Engineer: The target is a glutaredoxin domain-containing protein from Enterococcaceae, and the sequence may be one domain of it. Target sequence: MKTQQLTIYTRPTCLDCQDLKLFLNENNVAYLLKEVATGSQEEEELIALTGNRIVPTLHFQPKGLFKKAQLFTGFAANRQAIIKLLTLA
The binder is an antibody Fv, with VH as HC and VL as LC, each numbered sequentially along the chain. Starting sequences: VH: EVQLVESGGGLVQPGGSLRLSCAASEFTISDYIMSWVRQAPGKGLEWVSVIQPNGNTYYADSVKGRFTISRDNSKNTLYLQMNSLRAEDTGVYYCARSFSRIIHYWGQGTLVTVSS VL: DIQMTQSPSSLSASVGDRVTITCQASQDIGYYLNWYQQKPGKAPKLLIFDASFLATGVPSRFSASGSGTDFTFTISSLQPEDIATYYCHQGRNYLTTFGQGTRLEIK

Predicted starting complex, target first:
């Protein structure tokens, strides 16, 4: 994680989003929060990034030359992959 | 690489006190869920205590009120203060680093013997 | 608190054998179940998390399944280096508990 920046796109009423925030906060994972409202700039960014409006979306952006951006749509569906990513040394 | 090195174990009489230390390297201890797990001789693993990054602590019923988990972030060190020690507290004490209540890293342990 | 019961307590098997260990929780823990290996004289090591997912670097002969209260851990073809005690561990909440362990020996 230390070599990547995490942005999350969420809606306040989304249960999977609430679970993602609890998970990240429990594990002290730093992230930039973008709350997605219908018609907002944040929604336009999400659509440009993913082609859809699905939340939560996790966007890991690399800080190193040899690391690639990773994108996850949904938290519960990707929990294990996210754990593996965040626990790599 | 991530390393956890426990120290402070030894022989102590029932009713005595002991403080275990766990020096962490290659990561900042306050950023992670840190725990103590013990193992009585020839027995299985028993979770003892956890401290979360936000400072919240939890204890097994068997040690609650007698043991205190803490950390010194300036020394990057985890502690377990053990008071009112009993024979059943005898065992190897492991320092552990967790993510989402999954233990990914363990120290090599320090032996505590509570005996007359 | 949540009690974890492993079966068997000990097991002897030959190299190449399929080995199965079970773990039962006293209440529903979902998929929050981990498996650890402890070789003699060593600290434990994570093998499997979230009931069925291999930790990084763990050989594919190790697998596991289950959810709720009943969980199974399998070594598909036992190797000499697999001599160890295996523990299940529930992480439903921070009051986590371990099974009593299964000691595995090779014949």
């Amino acid at each position: 994680m230390k070599t990547q920046q995490l942005t999350i796109y969420t809606r306040p009423t989304c249960l999977d989003c609430q679970d993602l925030k609890l998970f990240l906060n429990e594990n002290n994972v730093a992230y930039l929060l973008k709350e997605v409202a219908t018609g907002s700039q944040e929604e336009e960014e999400l659509i440009a990034l993913t082609g859809n409006r699905i939340v939560p979306t996790l966007h890991f952006q690399p800080k190193g030359l040899f690391k690639k951006a990773q994108l996850f749509t949904g938290f519960a569906a990707n929990r294990q992959a996210i754990i593996k990513l965040l626990t790599l040394a | 690489e991530v390393q956890l090195v426990e120290s402070g174990g030894g022989l102590v009489q029932p009713g005595g006190s002991l403080r275990l230390s766990c020096a962490a390297s290659e990561f900042t201890i306050s950023d992670y869920i840190m725990s103590w797990v013990r193992q009585a001789p020839g027995k299985g693993l028993e979770w003892v205590s956890v401290i979360q990054p936000n400072g919240n602590t939890y204890y097994a019923d068997s040690v609650k009120g007698r043991f205190t988990i803490s950390r010194d972030n300036s020394k990057n060190t985890l502690y377990l203060q053990m008071n009112s020690l009993r024979a059943e507290d005898t065992g190897v004490y492991y320092c552990a680093r967790s993510f989402s209540r999954i233990i990914h890293y363990w120290g090599q342990g320090t032996l505590v013997t509570v005996s007359s | 608190d949540i009690q974890m019961t492993q079966s068997p307590s000990s097991l002897s098997a030959s190299v190449g054998d399929r080995v199965t260990i079970t773990c039962q929780a006293s209440q529903d823990i979902g998929y929050y179940l981990n498996w650890y290996q402890q070789k003699p004289g060593k600290a434990p090591k994570l093998l499997i998390f979230d009931a069925s997912f291999l930790a990084t670097g763990v050989p594919s002969r190790f697998s596991a399944s289950g959810s709720g209260t009943d969980f199974t851990f399998t070594i598909s073809s036992l190797q000499p280096e697999d001599i160890a005690t295996y523990y299940c561990h529930q992480g439903r909440n921070y009051l986590t508990t371990f099974g009593q362990g299964t000691r595995l020996e090779i014949k």
What does the site look like?

Analyst: It is mostly helical, with a nearby loop. Target Phe23, Ile83 and Leu86 offer greasy surface, Glu26 is acidic, Arg79 and Lys84 are basic, and Asn27, Asn28, Gln80 and Thr87 are polar. In the starting model, HC Phe99 in CDR-H3 covers much of the greasy part, HC Arg101 forms a salt bridge with Glu26, and LC Asp50 forms one with Arg79. The structures and the binding changes we discuss are all computed; none has been measured.

Engineer: The first mutant has three edits in CDR-H3: HC Ser98→Leu, HC Ser100→Asp and HC His104→Trp. Classify their joint effect on interface affinity: enhancing, neutral or detrimental?

Analyst: Enhancing, by prediction, so all three join the working design. Ser100 hydrogen-bonds to target Arg79; Asp100 forms a salt bridge with it instead. His104 sits against Thr87, while Trp104 also covers Ile83. Residue 98 has no steady target contact either way. The larger aromatic surface at 104 probably helps, but the edits' shares can't be separated.

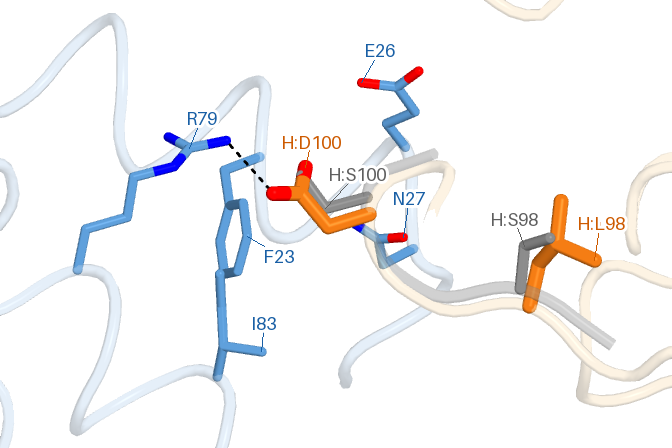
HC Ser100→Asp and HC Ser98→Leu, with old side chains gray, new ones orange, and target Phe23, Glu26, Asn27, Arg79 and Ile83 blue. These views use one predicted model apiece and draw its polar contacts as dashes; the discussion ignores those that don't recur across predictions.

Engineer: Next, HC Ile33→Ala in CDR-H1, HC Trp104→Tyr in CDR-H3 and LC Tyr31→Leu in CDR-L1. What happens to binding if we go with these?

Analyst: It is predicted to get weaker, so the working design stays. Tyr104 keeps Thr87 but loses Ile83. Leu31 gives up both a hydrogen bond to Arg79 and the packing against it, and Ala33 loses a light touch on Glu26 and Asn27. Lost contact area is the likely cause, though no single edit can be blamed.

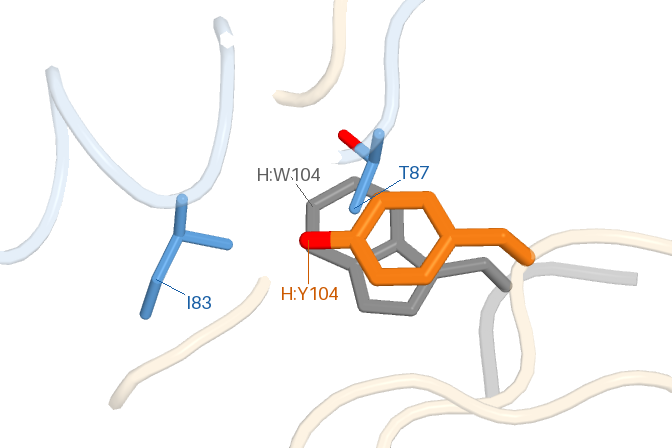
HC Trp104→Tyr beside target Ile83 and Thr87.

Engineer: Now HC Asp31→Asn in CDR-H1, HC Phe99→Trp in CDR-H3 and LC Leu54→Phe in CDR-L2. Is this mutant expected to be affinity-enhancing or affinity-reducing?

Analyst: Expected to be strongly reducing; nothing is carried forward. The model doesn't settle on a reliable bound arrangement, so the new contacts can't be read. In the working design, Phe99 touches Phe23, Asn27, Val29, Ile83, Leu86 and Thr87. Trp's extra bulk may not fit there, but the mixed edits leave that open.

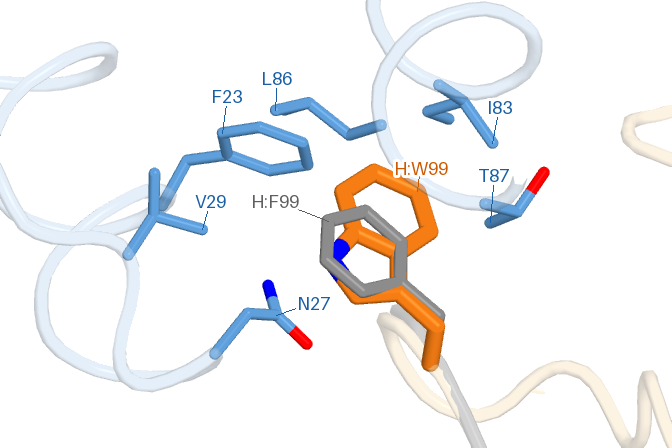
HC Phe99→Trp, laid onto the earlier design's pose, with target Phe23, Asn27, Val29, Ile83, Leu86 and Thr87.

Engineer: Then HC Phe99→Ile and HC Tyr105→Leu, both in CDR-H3, with LC Asp50→Thr in CDR-L2. Does this mutant improve the binder's affinity for the target?

Analyst: No, predicted affinity drops, and the working design is unchanged. Ile99 reaches only Thr87. Leu105 can't replace Tyr105's hydrogen bond to the Thr87 backbone, and Thr50 still rests on Gln80 but no longer hydrogen-bonds to it. LC Tyr32 picks up Arg79, which evidently doesn't compensate. Ile's smaller, non-aromatic side chain is a plausible contributor.

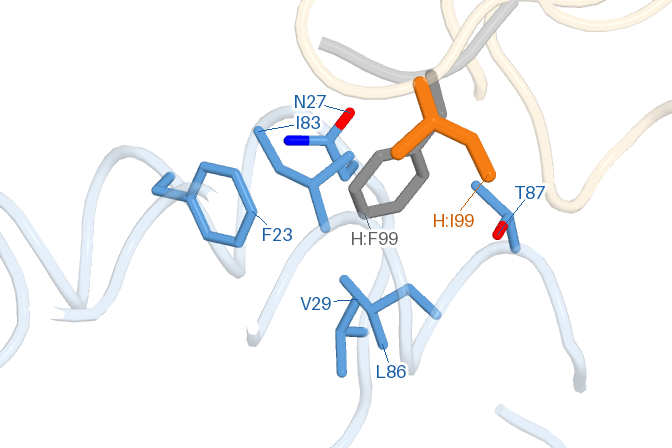
HC Phe99→Ile near target Phe23, Asn27, Val29, Ile83, Leu86 and Thr87.

Engineer: A single edit, HC Asp100→Ala in CDR-H3. How would you classify its effect on interface affinity: enhancing, neutral or detrimental?

Analyst: Enhancing, according to the prediction, and Ala100 enters the working design. The salt bridge from Asp100 to target Arg79 goes, yet Ala100 still sits against Phe23 and Ile83 and keeps its backbone hydrogen bond to Asn27. LC Asp50 now forms a salt bridge with Arg79, so that positive charge still has an acidic partner, which may be why the loss is tolerated.

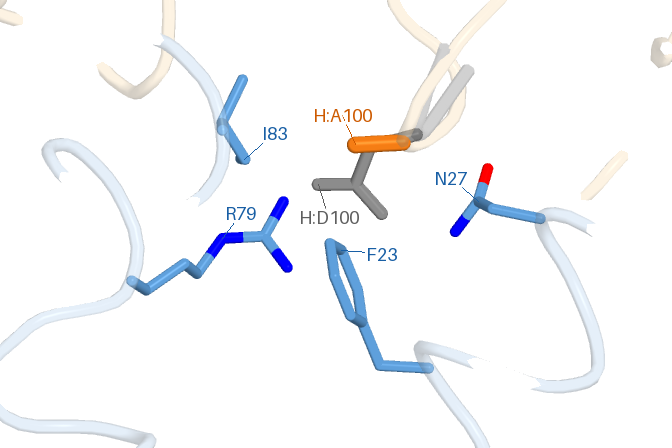
HC Asp100→Ala with target Phe23, Asn27, Arg79 and Ile83.

Engineer: Next, HC Asp31→Gln in CDR-H1, LC Tyr32→Arg in CDR-L1 and LC Phe53→Tyr in CDR-L2. What happens to binding with this mutant?

Analyst: Nothing much; it is predicted to stay roughly the same, so the edits are not kept. Residue 31 bonds to Asn28 through its backbone, which survives the change of side chain. Tyr53 still covers Gln80. Arg32 still lies against Arg79, but the two positive charges probably sit uneasily together.

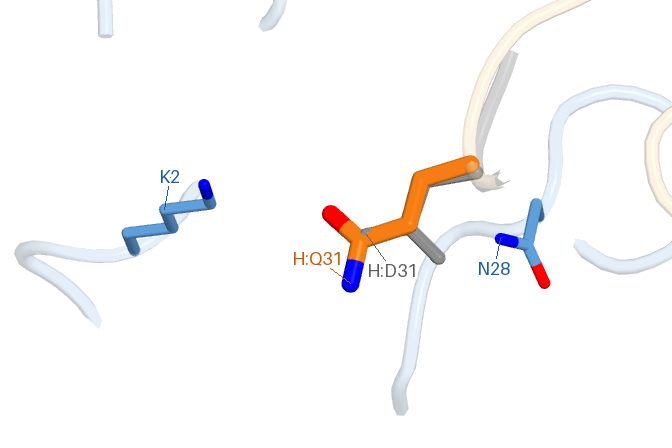
HC Asp31→Gln with target Lys2 and Asn28.

Engineer: HC Trp104→Arg in CDR-H3, LC Tyr31→Phe in CDR-L1 and LC Leu54→Pro in CDR-L2. Is this set expected to enhance affinity or reduce it?

Analyst: Expected to reduce it, so the working design stands. Arg104 only grazes Thr87 and loses Ile83, although HC Ile102 moves onto Ile83. Phe31 still packs against Arg79, and Pro54 keeps the backbone hydrogen bond to Lys84. The contacts point to residue 104, where a charged side chain suits greasy Ile83 poorly, but this mutant doesn't isolate it.

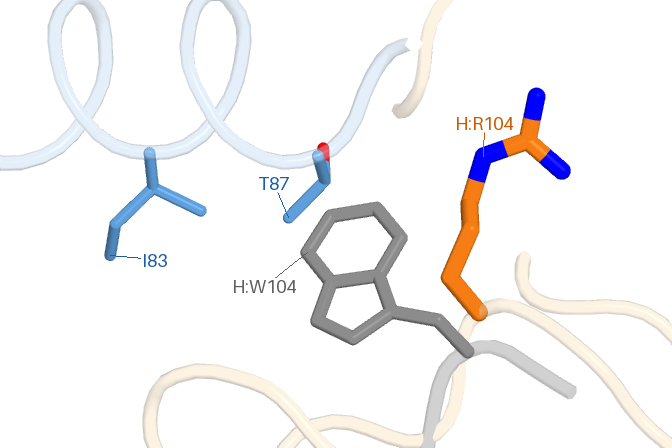
HC Trp104→Arg beside target Ile83 and Thr87.

Engineer: HC Arg101→His in CDR-H3, LC Tyr31→Lys in CDR-L1 and LC Phe49→Leu in the light-chain framework. Do these improve the affinity of the binder?

Analyst: No, predicted affinity drops a long way, and none is adopted. His101 has a hydrogen bond to Glu26 where Arg101 has a salt bridge. Lys31 loses Arg79, perhaps because like charges repel. Leu49 just brushes Ile83, whereas Phe49 also covers Gln80 and Lys84. Three contacts weaken together, so the blame is shared.

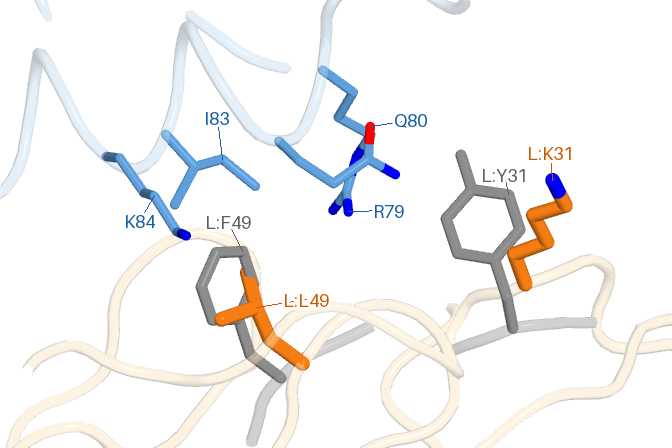
LC Phe49→Leu and LC Tyr31→Lys with target Arg79, Gln80, Ile83 and Lys84.

Engineer: HC Ser30→Lys in CDR-H1, HC Pro53→Val in CDR-H2 and LC Tyr94→Gln in CDR-L3. Enhancing, neutral or detrimental to interface affinity?

Analyst: Enhancing, as predicted, and all three are carried forward. The contacts don't explain it. Lys30 loses a faint touch on Asn28, Val53 sits on Asn28 just as Pro53 does, and Gln94 keeps the hydrogen bond to Glu26 while giving up Tyr94's packing there. Which edit helps is unknown.

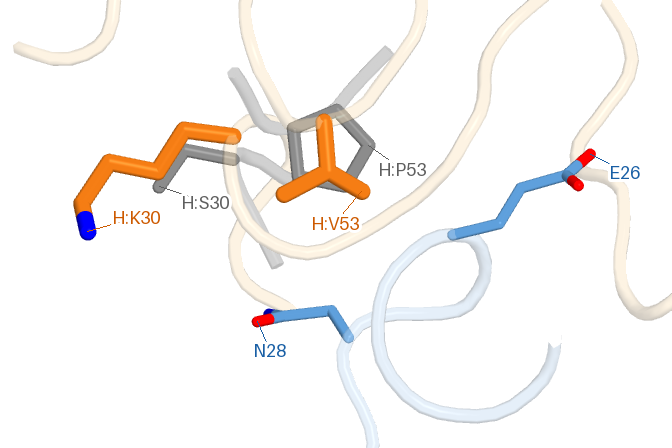
HC Pro53→Val and HC Ser30→Lys near target Glu26 and Asn28.

Engineer: LC Leu54→Trp in CDR-L2, alone. What happens to binding if we make this edit?

Analyst: Nothing really; the prediction is about level, and Leu54 stays. The link to target Lys84 is a backbone hydrogen bond, present with either residue. The side chain itself seems to find nothing on the target to hold, so its size matters little.

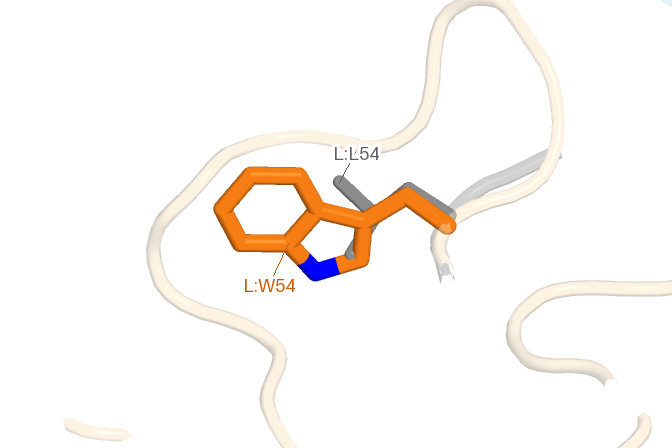
LC Leu54→Trp, with no target residue close enough to be drawn.

Engineer: HC Val53→Tyr in CDR-H2, HC Phe99→Ser in CDR-H3 and LC Asp50→Glu in CDR-L2. Is the mutant expected to be affinity-enhancing or affinity-reducing?

Analyst: Expected to be severely reducing, so the working design remains. Tyr53 actually gains contacts, with a hydrogen bond to the Asn25 backbone and packing on Glu26 and Asn28. Glu50 keeps its salt bridge with Arg79 and its hydrogen bond to Gln80. Ser99, however, merely skims Asn27 and Thr87. A small polar residue probably can't fill Phe99's greasy role, though the edits are tested together.

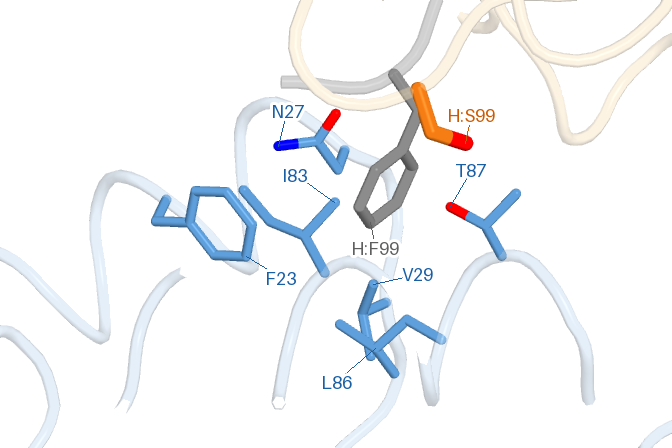
HC Phe99→Ser with target Phe23, Asn27, Val29, Ile83, Leu86 and Thr87.

Engineer: HC Val53→Asp in CDR-H2, on its own. Does it improve affinity for the target?

Analyst: No, predicted affinity falls sharply, and Val53 stays. Asp53 still sits against Asn28, so the listed contacts don't account for the drop. One possible reason is charge: acidic Glu26 is nearby, and a second negative charge would be unwelcome.

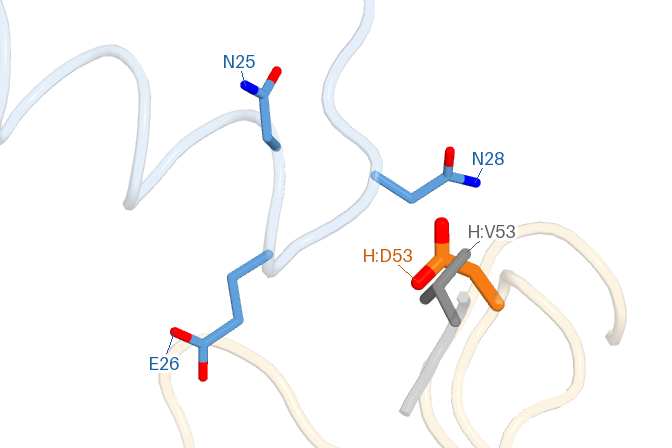
HC Val53→Asp with target Asn25, Glu26 and Asn28.

Engineer: HC Asp31→Leu in CDR-H1, also alone. Classify the effect: enhancing, neutral or detrimental?

Analyst: Neutral, by prediction, so Asp31 is retained. Leu31 makes the same backbone hydrogen bond to Asn28. That contact doesn't depend directly on the side chain, which likely explains the tolerance.

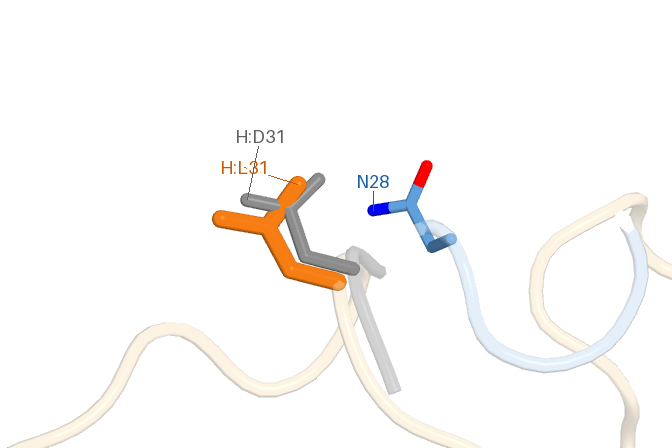
HC Asp31→Leu beside target Asn28.

Engineer: HC Phe99→Val in CDR-H3, with nothing else altered. What happens to binding?

Analyst: It gets much weaker in the prediction, and Phe99 stays. Val99 holds only Thr87, losing Phe23, Asn27, Val29, Ile83 and Leu86. Neighbors shift too: HC Ile33 leaves Glu26 and HC Ala100 leaves Phe23. HC Tyr105 regains a hydrogen bond to the Thr87 backbone, but that isn't enough. Val is probably too small to cover this patch, and here the edit stands alone.

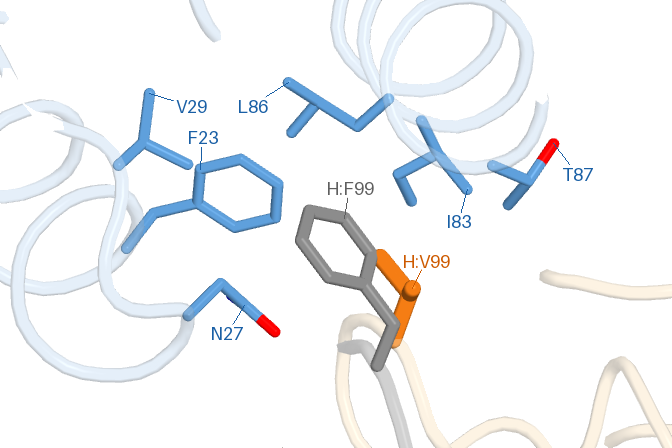
HC Phe99→Val with target Phe23, Asn27, Val29, Ile83, Leu86 and Thr87.

Engineer: HC Arg101→His in CDR-H3, LC Tyr32→Pro in CDR-L1 and LC Phe49→Asp in the framework. Would you expect enhanced or reduced affinity?

Analyst: Greatly reduced, as modelled, so no edit is kept. His101 again has a hydrogen bond to Glu26 rather than a salt bridge. Pro32 hardly meets Arg79, and Asp49 contacts nothing steadily, losing Gln80, Ile83 and Lys84. An acidic side chain is a poor stand-in for Phe against Ile83, but the damage can't be apportioned.

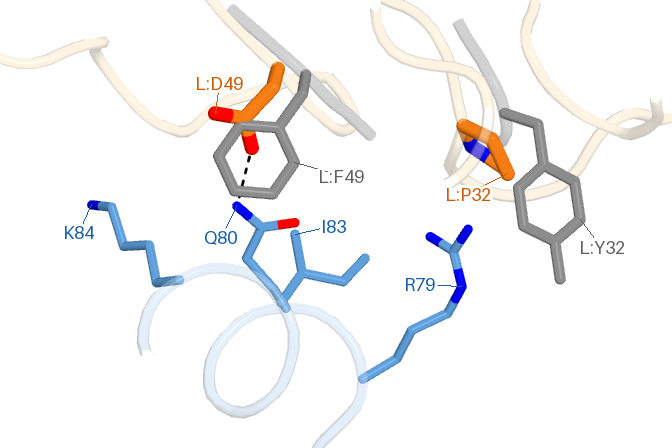
LC Phe49→Asp and LC Tyr32→Pro with target Arg79, Gln80, Ile83 and Lys84.

Engineer: LC Tyr31→Phe in CDR-L1, by itself this time. Does affinity improve?

Analyst: No, predicted affinity is steady, and Tyr31 stays. Phe31 packs against Arg79 as Tyr31 does. The aromatic ring appears to be what counts here, with the hydroxyl dispensable.

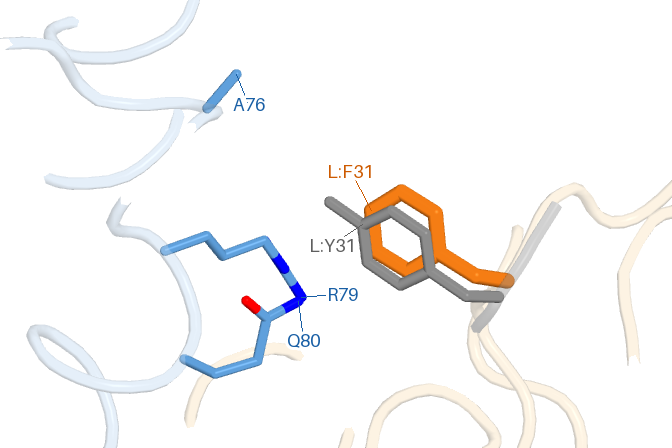
LC Tyr31→Phe with target Ala76, Arg79 and Gln80.

Engineer: HC Asp31→Tyr in CDR-H1, LC Phe49→Gln in the framework and LC Phe53→Leu in CDR-L2. Enhancing, neutral or detrimental?

Analyst: Strongly detrimental, on the prediction, and the working design is untouched. Tyr31 loses the backbone hydrogen bond to Asn28. Gln49 only skims Gln80 and Ile83, and LC Leu54 loses its backbone bond to Lys84. Leu53 still covers Gln80. Replacing greasy Phe49 with a polar side chain may matter most, but that isn't isolated.

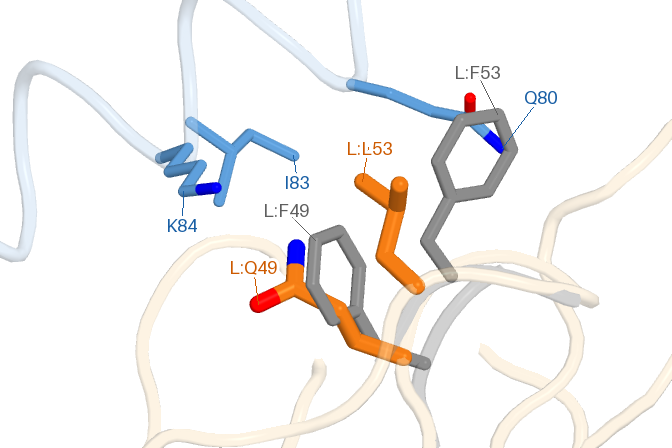
LC Phe49→Gln and LC Phe53→Leu with target Gln80, Ile83 and Lys84.

Engineer: HC Arg101→Pro in CDR-H3, alone. What happens to binding if we go with it?

Analyst: It becomes far weaker, by prediction, so Arg101 stays. Pro101 has no charge to pair with Glu26 and just grazes Arg79. HC Ala100 also slides from Phe23 and Ile83 onto Glu26. Losing the salt bridge is the simplest explanation, perhaps compounded by that shift.

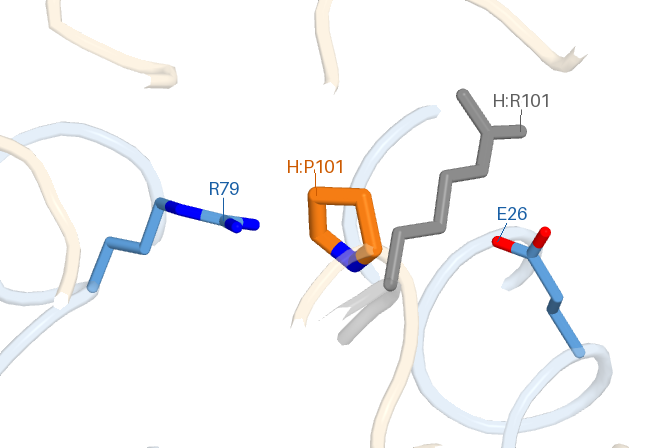
HC Arg101→Pro with target Glu26 and Arg79.

Engineer: So where does the working design end up?

Analyst: It carries HC Ser30→Lys, Pro53→Val, Ser98→Leu, Ser100→Ala and His104→Trp, plus LC Tyr94→Gln. It is predicted to bind far better than the start. Final sequences: VH: EVQLVESGGGLVQPGGSLRLSCAASEFTIKDYIMSWVRQAPGKGLEWVSVIQVNGNTYYADSVKGRFTISRDNSKNTLYLQMNSLRAEDTGVYYCARLFARIIWYWGQGTLVTVSS VL: DIQMTQSPSSLSASVGDRVTITCQASQDIGYYLNWYQQKPGKAPKLLIFDASFLATGVPSRFSASGSGTDFTFTISSLQPEDIATYYCHQGRNQLTTFGQGTRLEIK

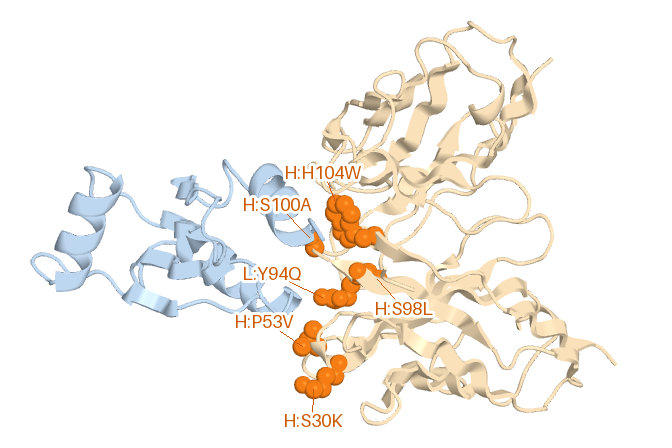
The whole final complex, target pale blue and binder pale orange, with the side chains that differ from the start as orange spheres.

Engineer: What does this target want from a binder?

Analyst: The predictions favor a large aromatic at the center: HC Phe99, over the greasy patch around Phe23, Ile83 and Leu86. Val alone is costly there, and Ile, Ser and Trp all appear in losing mutants. HC Arg101 should stay basic to pair with Glu26; Pro alone is very damaging, and His fares badly in company. HC 100 favors small Ala over Asp.

Around that core, the evidence is more mixed. Trp looks best at HC 104, and LC 49 seems to want Phe, but their replacements were only tested alongside other edits. LC 31 accepts Tyr or Phe against Arg79, while Leu and Lys appear only in losing sets. An acid at LC 50 suits Arg79, though Thr and Glu there were never tested alone. At HC 53, Val works and Asp should be avoided.

HC 31 and LC 54 meet the target through their backbones, so some side-chain changes there cost little: Leu at the first and Trp at the second are both predicted neutral. Effort is better spent protecting the aromatic center and the two charge pairs.